# Designing a minibinder against CoA pyrophosphatase

The target is CoA pyrophosphatase from Rhodospirillales.

Target sequence: MIEAELRARLARPVAVAERRDIADSTAQGLAAAVLVPIILDPSPRILLTKRATHLRHHAGQVSFPGGRIDAQDASPEAAALREAWEEIAMPAGAVDLIGRLSNIETGTGFLVTPVIGLLAPGVPLHPAAEEVAEILTLPLSVLLDPEQPKRQRMKLKTGDWRDIWVWPHDDHYIWGATAAILLDLAQRLRDHA

Starting binder sequence: SDEEKAFEILEEDFIYGLWYKFTEEKYEFAKKVVSQHFEVDENDDNQVIIAMGFFYEDERKKQ

Computed backbone of the complex, before any changes:
């Protein structure tokens, strides 16, 4: 998928009601922003991070760069770029912001704004070891695969089953808010097909 | 209760669907409690973290 096609599919506006909810959540300290970086290369890739933990021998959670929106951030976009700089030294000037995906509301009332940015290949990135253990990429072709995401099942001690939707990436599970953001991105990219 | 303590740990650290504030002590406690509710391989952190998400959702609904 070429750059012009990505821009066209992802430039669709976010609903006005979602923009208003972002402002209210920021005032209450319940707002977060993430950067959805798409590396522009002959085979486009989505950039993700593995979070650092105190548990050095356990897998960290895979997520987009991002965090809470501070009172000093001018916008969710500004927060996403600041967090990407803090976490992986991604220069704000290297990112071409092209739009947003739908907000994700957590059960505790946190509102996450995903911000889409395009990035040229070869931009140097450096994990901040206290926050990020690893930088990962997911081929955009995974999002175009109609068999993705996959269902994983987990059994309750009561005998009942629970399902989640999981995106594959080597031996990592991408689930939760990150998986929901990837699904929204995938649906927008697939609508043309 | 141990379930209430585990929920408080997860609520504090389950911001934006991200759990990166765990101490080893908090993680091991929450894992122990969650493993009483789900069939997980306790040596597979991915399964444990997913079960913590389900446990959190279930406990939140009791609020």
């Amino acid at each position: 998928m070429i750059e012009a096609e990505l821009r066209a599919r992802l430039a669709r506006p976010v609903a006005v009601a979602e923009r208003r909810d972002i402002a209210d959540s920021t005032a209450q300290g319940l707002a977060a922003a993430v950067l959805v970086p798409i590396i522009l290369d002959p085979s486009p890739r989505i950039l993700l991070t593995k979070r650092a933990t105190h548990l050095r021998h356990h897998a960290g959670q895979v997520s987009f760069p991002g965090g809470r929106i501070d009172a000093q951030d001018a916008s969710p976009e500004a927060a996403a770029l600041r967090e990407a700089w803090e976490e992986i030294a991604m220069p704000a000037g290297a990112v071409d912001l092209i739009g947003r995906l739908s907000n994700i509301e957590t059960g505790t009332g946190f509102l996450v704004t995903p911000v889409i940015g395009l990035l040229a290949p070869g931009v140097p990135l450096h994990p901040a070891a206290e926050e990020v253990a690893e930088i990962l990429t997911l081929p955009l072709s995974v999002l175009l695969d109609p068999e993705q995401p996959k269902r994983q099942r987990m059994k309750l001690k009561t005998g009942d089953w629970r399902d989640i939707w999981v995106w594959p990436h080597d031996d990592h599970y991408i689930w939760g808010a990150t998986a929901a953001i990837l699904l929204d991105l995938a649906q927008r990219l697939r609508d043309h097909a | 209760s141990d379930e209430e303590k585990a929920f408080e740990i997860l609520e504090e650290d389950f911001i934006y669907g991200l759990w990166y504030k765990f101490t080893e002590e908090k993680y091991e406690f929450a894992k122990k409690v969650v493993s009483q509710h789900f069939e997980v391989d306790e040596n597979d952190d991915n399964q444990v973290i997913i079960a913590m998400g389900f446990f959190y959702e279930d406990e939140r609904k009791k609020q």

All structures and binding outcomes here come from prediction rather than measurement.

## Trial 1: Glu11→Trp/Phe54→Tyr

The Glu11→Trp/Phe54→Tyr variant is predicted to bind the target worse than the starting design. One change puts a bulky ring in the binder's first helix, and the other adds a hydroxyl to a ring in its third. Neither design can be placed reliably on the target, so contacts cannot explain the difference. The starting design remains the running best.

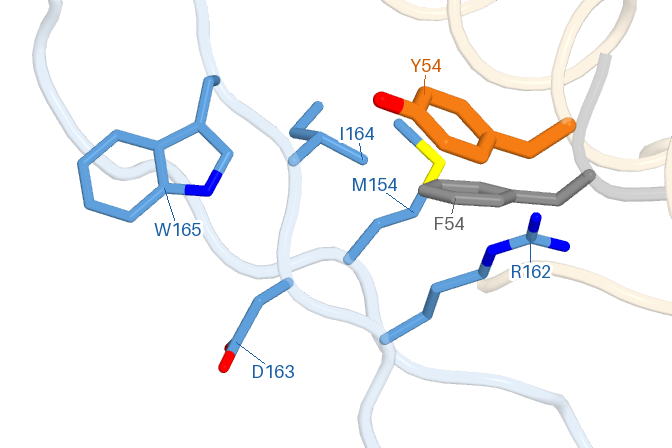
Phe54→Tyr near target Met154, Arg162 and Ile164, with the old side chain gray, the new one orange and target residues blue. Throughout, dashed lines are the polar contacts of just the one model drawn; the discussion ignores those that don't recur across predictions.

## Trial 2: Asp13→Leu/Ile50→Val

With Asp13→Leu/Ile50→Val, predicted affinity for the target improves. The binder now takes up a defined position, with Val50 in its third helix resting against target Met154, Ile164 and Trp175. These nonpolar groups suit a compact hydrophobic side chain. Leu13, in the first helix, makes no consistent contact, though leucine generally favors a helix more than aspartate does. Either change could be responsible, and both are carried forward.

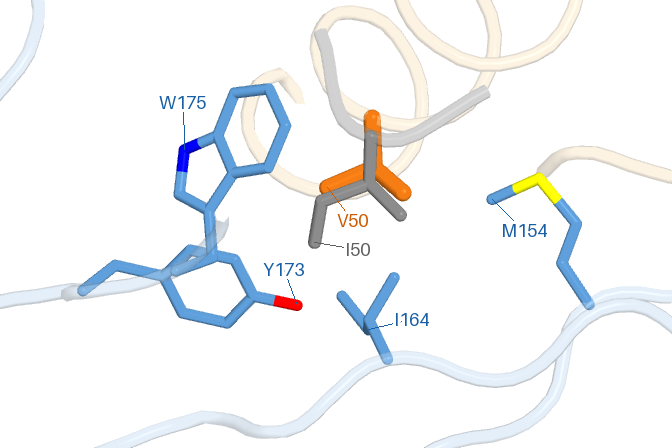
Ile50→Val with target Met154, Ile164, Tyr173 and Trp175.

## Trial 3: Phe14→His/Phe54→Trp

Modelling Phe14→His/Phe54→Trp suggests poorer binding. In the running best, Phe14 of the first helix touches target Thr108, while Phe54 lies against target Met154, Arg162 and Ile164. The variant has no dependable placement. Histidine may be too polar or tryptophan too large, and neither is kept.

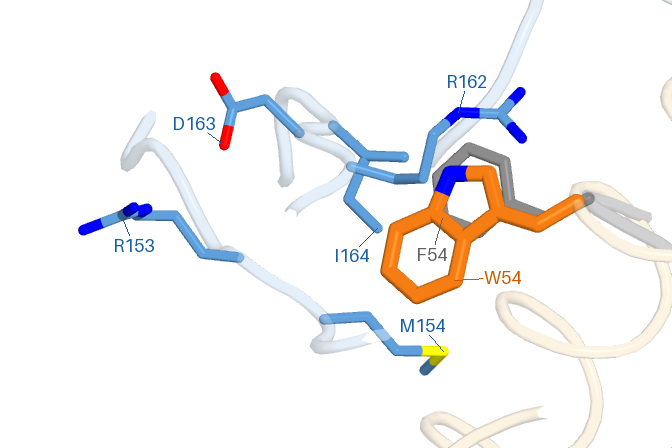
Phe54→Trp, overlaid on the earlier design's pose, with target Met154, Arg162 and Ile164.

## Trial 4: Tyr27→Gln

The binder bearing Tyr27→Gln is predicted to engage the target far less tightly than the running best does. Tyr27, in the second helix, leans on Leu55 in a target loop. With glutamine there, the binder's position becomes uncertain, which suggests that a flexible amide cannot replace the ring's broad nonpolar face. Tyrosine stays.

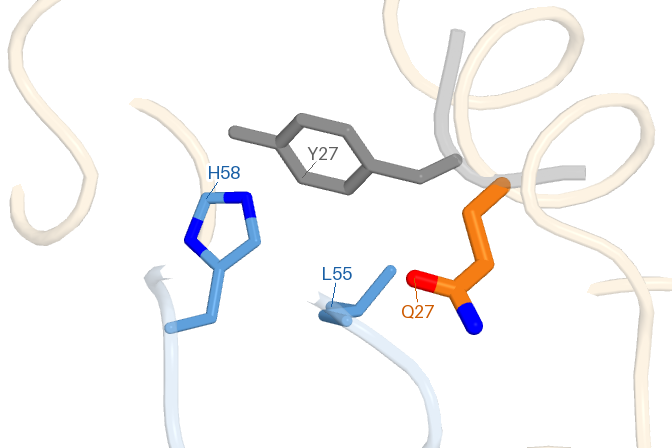
Tyr27→Gln, overlaid on the earlier design's pose, with target Leu55 and His58.

## Trial 5: Ile15→Leu/Ala51→Arg

Ile15→Leu/Ala51→Arg is expected to give a much worse binder. Ile15, in the first helix, meets target Thr108 and Phe110, and its backbone hydrogen-bonds to target Arg68. Ala51, in the third helix, sits against target Met154. No clear binding arrangement survives the changes. A long, charged arginine may fit badly where alanine sat, but leucine's different branching could also matter. Both are discarded.

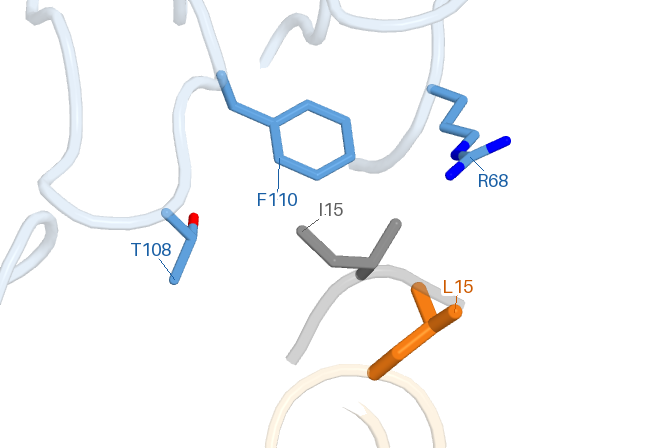
Ile15→Leu, overlaid on the earlier design's pose, with target Arg68, Thr108 and Phe110.

## Trial 6: Glu24→Ser/Tyr27→Arg

The Glu24→Ser/Tyr27→Arg variant is predicted to bind far worse. Glu24, in the second helix, touches target Leu55 and Arg56 and hydrogen-bonds to the latter's backbone, which serine may be too short to reach. The ring of Tyr27 is removed as well, and trial 4 suggests that this alone could be costly. The variant finds no reliable position and is dropped.

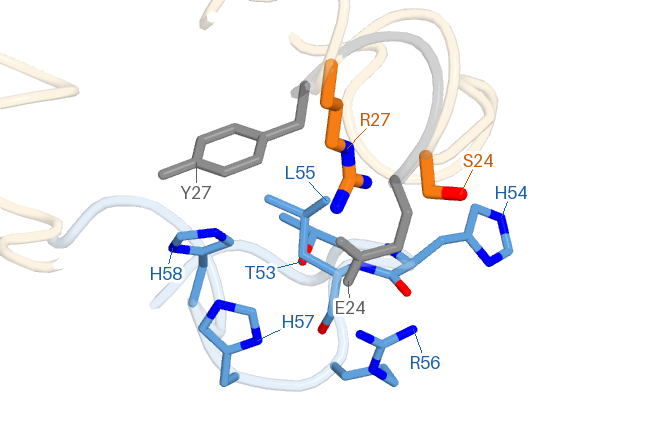
Glu24→Ser/Tyr27→Arg, overlaid on the earlier design's pose, with target residues Thr53 to His58.

## Trial 7: Ile15→Val

With Ile15→Val, predicted affinity is roughly maintained. Valine keeps the contacts with target Thr108 and Phe110, although the backbone hydrogen bond to target Arg68 disappears. Like isoleucine, it is hydrophobic and branched at the β-carbon, which probably lets it cover the same surface. The running best keeps Ile15.

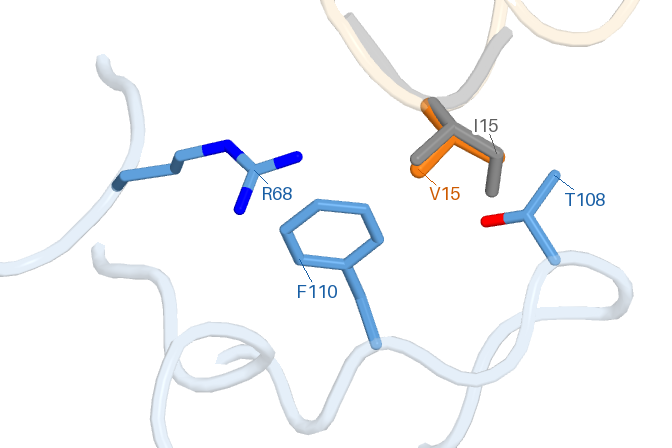
Ile15→Val with target Arg68, Thr108 and Phe110.

## Trial 8: Ile15→His/Phe38→Glu

Modelling Ile15→His/Phe38→Glu suggests much poorer binding. Phe38, in a binder loop, nestles against target Met154 and Leu156, which offer a carboxylate little compensation for shedding water. Histidine also brings polarity to the position facing target Phe110. Either could explain why the variant cannot be placed with confidence, and neither is retained.

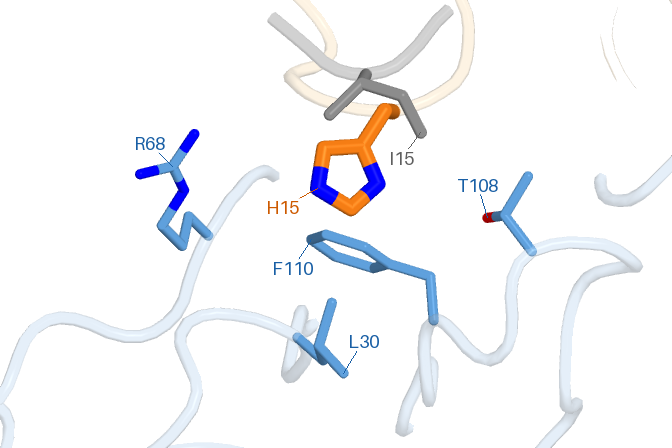
Ile15→His with target Leu30, Arg68, Thr108 and Phe110.

## Trial 9: Ile15→His/Tyr27→Gln

The binder bearing Ile15→His/Tyr27→Gln is predicted to engage the target far less tightly than the running best does. The side chains that met target Phe110 and Leu55 are both replaced, and no well-defined complex emerges. Because Tyr27→Gln is very damaging alone, this says little about histidine. The pair is set aside.

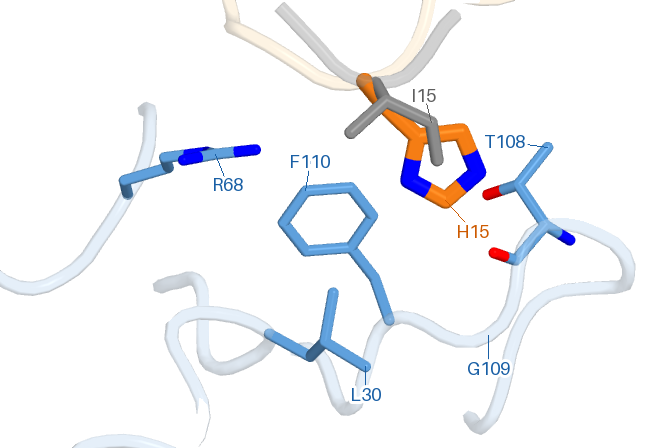
Ile15→His, overlaid on the earlier design's pose, with target Arg68, Thr108 and Phe110.

## Trial 10: Leu18→Lys/His37→Tyr

Leu18→Lys/His37→Tyr is expected to give a better binder. Position 18, in a binder loop, has no persistent target contact as either residue. Position 37, in the second helix, forms a backbone-to-backbone hydrogen bond with target Lys157 both before and after. The contacts therefore leave the gain unexplained. Both changes enter the running best.

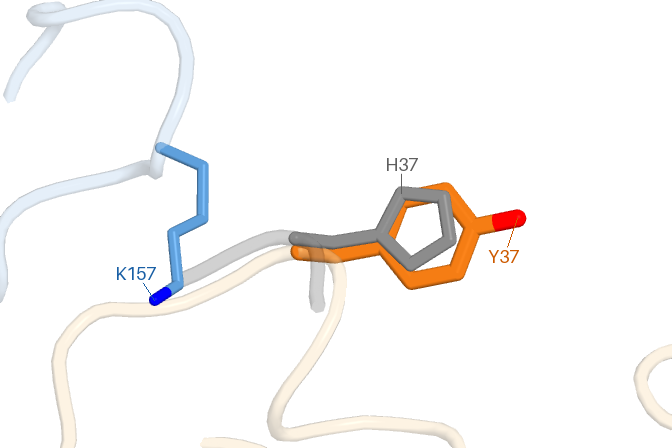
His37→Tyr with target Lys157.

## Trial 11: Phe54→Leu

The Phe54→Leu variant is predicted to bind about as well as the running best. Leucine still reaches target Met154, Arg162 and Ile164, so an aromatic ring seems dispensable here. Elsewhere, binder Asn46 gains a hydrogen bond to the backbone of target Asp171, while binder Phe38 and Ala51 lose touch with target Met154, and binder Ile49 with target Trp175. Phe54 is retained.

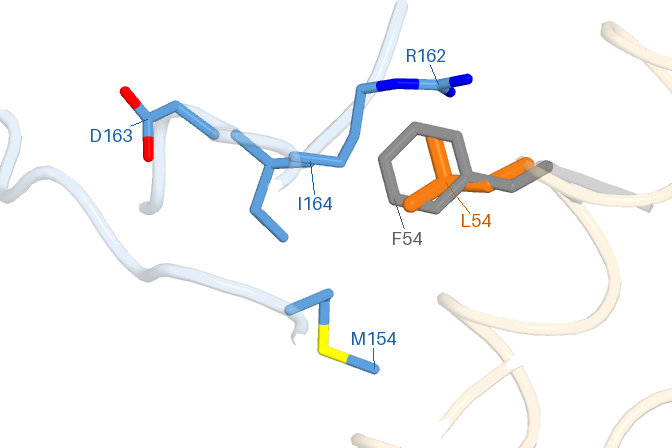
Phe54→Leu with target Met154, Arg162 and Ile164.

## Trial 12: Glu24→Asp/Arg60→Phe

With Glu24→Asp/Arg60→Phe, predicted affinity is about unchanged. The shorter acid preserves the hydrogen bond to the backbone of target Arg56, and rests against that residue instead of Leu55. In the third helix, Phe60 still touches target Thr108 but cannot make arginine's hydrogen bonds to the backbone of target Gly107 and Thr108. Those bonds may matter little, or the changes may offset each other. Neither is adopted.

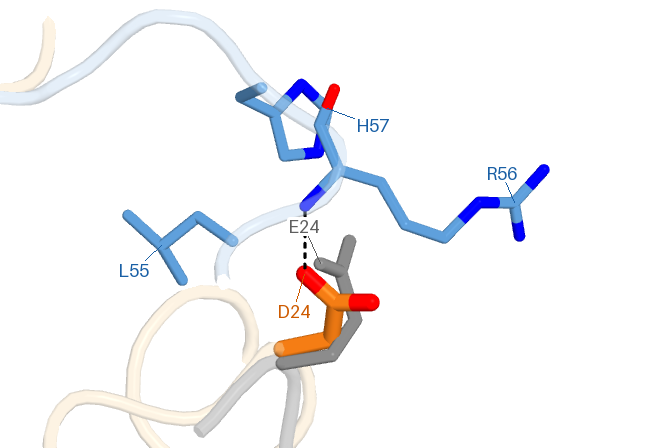
Glu24→Asp with target Leu55, Arg56 and His57.

## Trial 13: Phe22→Glu

Modelling Phe22→Glu suggests much poorer binding. Phe22, in a binder loop, joins Tyr27 in covering target Leu55, and with glutamate in its place the binder has no settled position. As in trial 4, the likely lesson is that this leucine needs nonpolar partners. Phenylalanine stays.

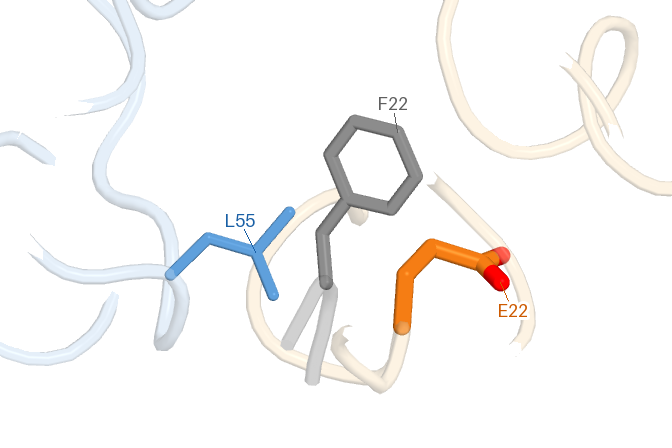
Phe22→Glu with target Leu55.

## Trial 14: Gly53→Gln

The binder bearing Gly53→Gln is predicted to engage the target far more tightly than the running best does. Gly53, in the third helix, only grazes target Trp175, whereas glutamine lies against both Trp175 and Thr108. Binder Tyr20 also gains contact with target His54. The new side chain probably fills a gap, and replacing a flexible glycine may steady the helix too. The change is carried forward.

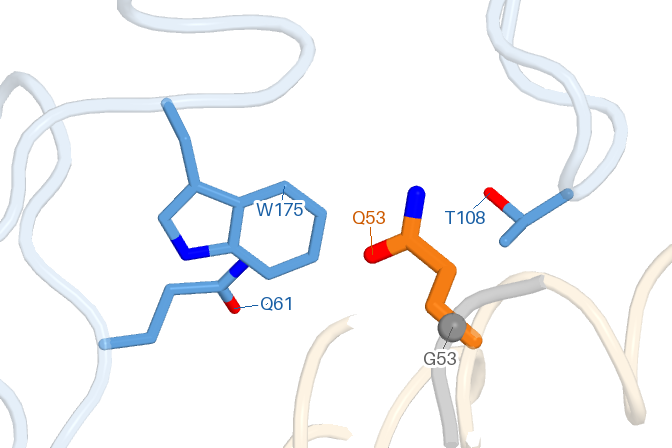
Gly53→Gln with target Gln61, Thr108 and Trp175.

## Trial 15: Ile15→Val

Ile15→Val, now in the presence of Gln53, is expected to be roughly neutral. Valine keeps contact with target Phe110, loses it with Thr108, and gains a backbone hydrogen bond to target Arg68. In trial 7 that bond belonged to isoleucine instead, so it seems not to be decisive. Ile15 again stays.

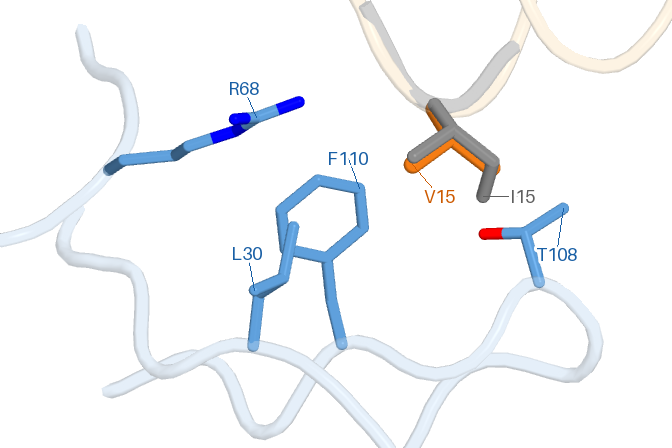
Ile15→Val with target Leu30, Arg68, Thr108 and Phe110.

## Trial 16: Glu57→His/Asp58→Glu

The Glu57→His/Asp58→Glu variant is predicted to bind far worse. Both positions lie in the third helix. His57 keeps the contact with target Gly107 and adds a hydrogen bond to its backbone, while Glu58 preserves the salt bridge with target Arg162. The backbone of binder Ser35 also gains a hydrogen bond to target Lys157.

However, binder Gln53 parts from target Thr108, and binder Tyr20 from target His54. These contacts arrived with the gain in trial 14, so their loss may contribute, though it does not clearly account for so large a drop. Neither change is kept.

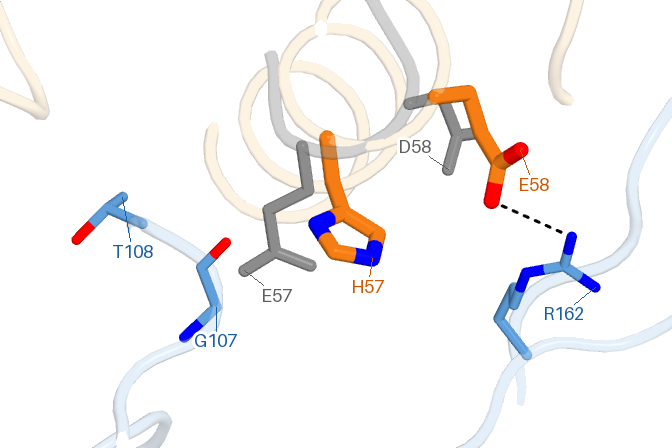
Glu57→His/Asp58→Glu with target Gly107, Thr108 and Arg162.

## The final design

The overall best is the design from trial 14, which carries Asp13→Leu/Leu18→Lys/His37→Tyr/Ile50→Val/Gly53→Gln. It is predicted to bind far better than the starting design, and its interface is modelled with confidence.

Final binder sequence: SDEEKAFEILEELFIYGKWYKFTEEKYEFAKKVVSQYFEVDENDDNQVIVAMQFFYEDERKKQ

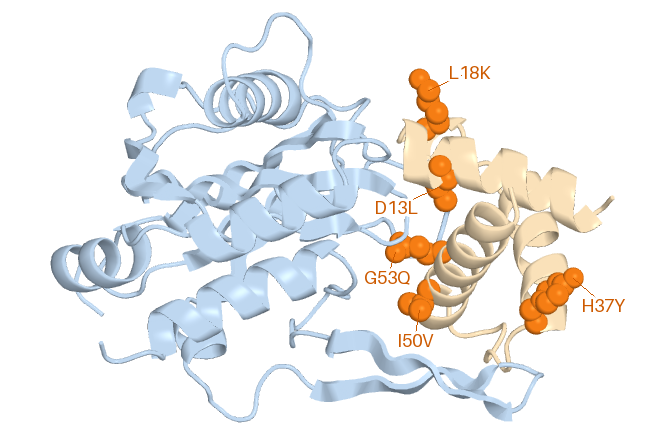
The whole final complex, with the target pale blue, the binder pale orange and the side chains that differ from the start as orange spheres.

## What this target wants from a binder

The predictions favor nonpolar cover for the target's hydrophobic patches. The clearest case is target Leu55, served by the rings of binder Phe22 and Tyr27. Around target Met154, the favored binder residues are Phe38, the compact Val50 and Ala51, and phenylalanine or leucine at position 54. Target Phe110 accepts isoleucine or valine at binder position 15. At binder position 53, glutamine, which reaches target Thr108 and Trp175, is strongly preferred to glycine.

Polar contacts complete the modelled interface. An acid at binder position 24 meets the backbone of target Arg56, and binder Asp58 pairs with target Arg162. The backbones of binder Tyr37 and Glu39 bond to those of target Lys157 and Lys155.

The predictions argue most directly against glutamate at binder position 22 and glutamine at 27. Charges at 38 or 51, larger rings at 54, and His57 together with Glu58 also look unfavorable, though that evidence comes only from paired changes. Extra hydrogen bonds do not guarantee a predicted gain, particularly when existing packing is lost.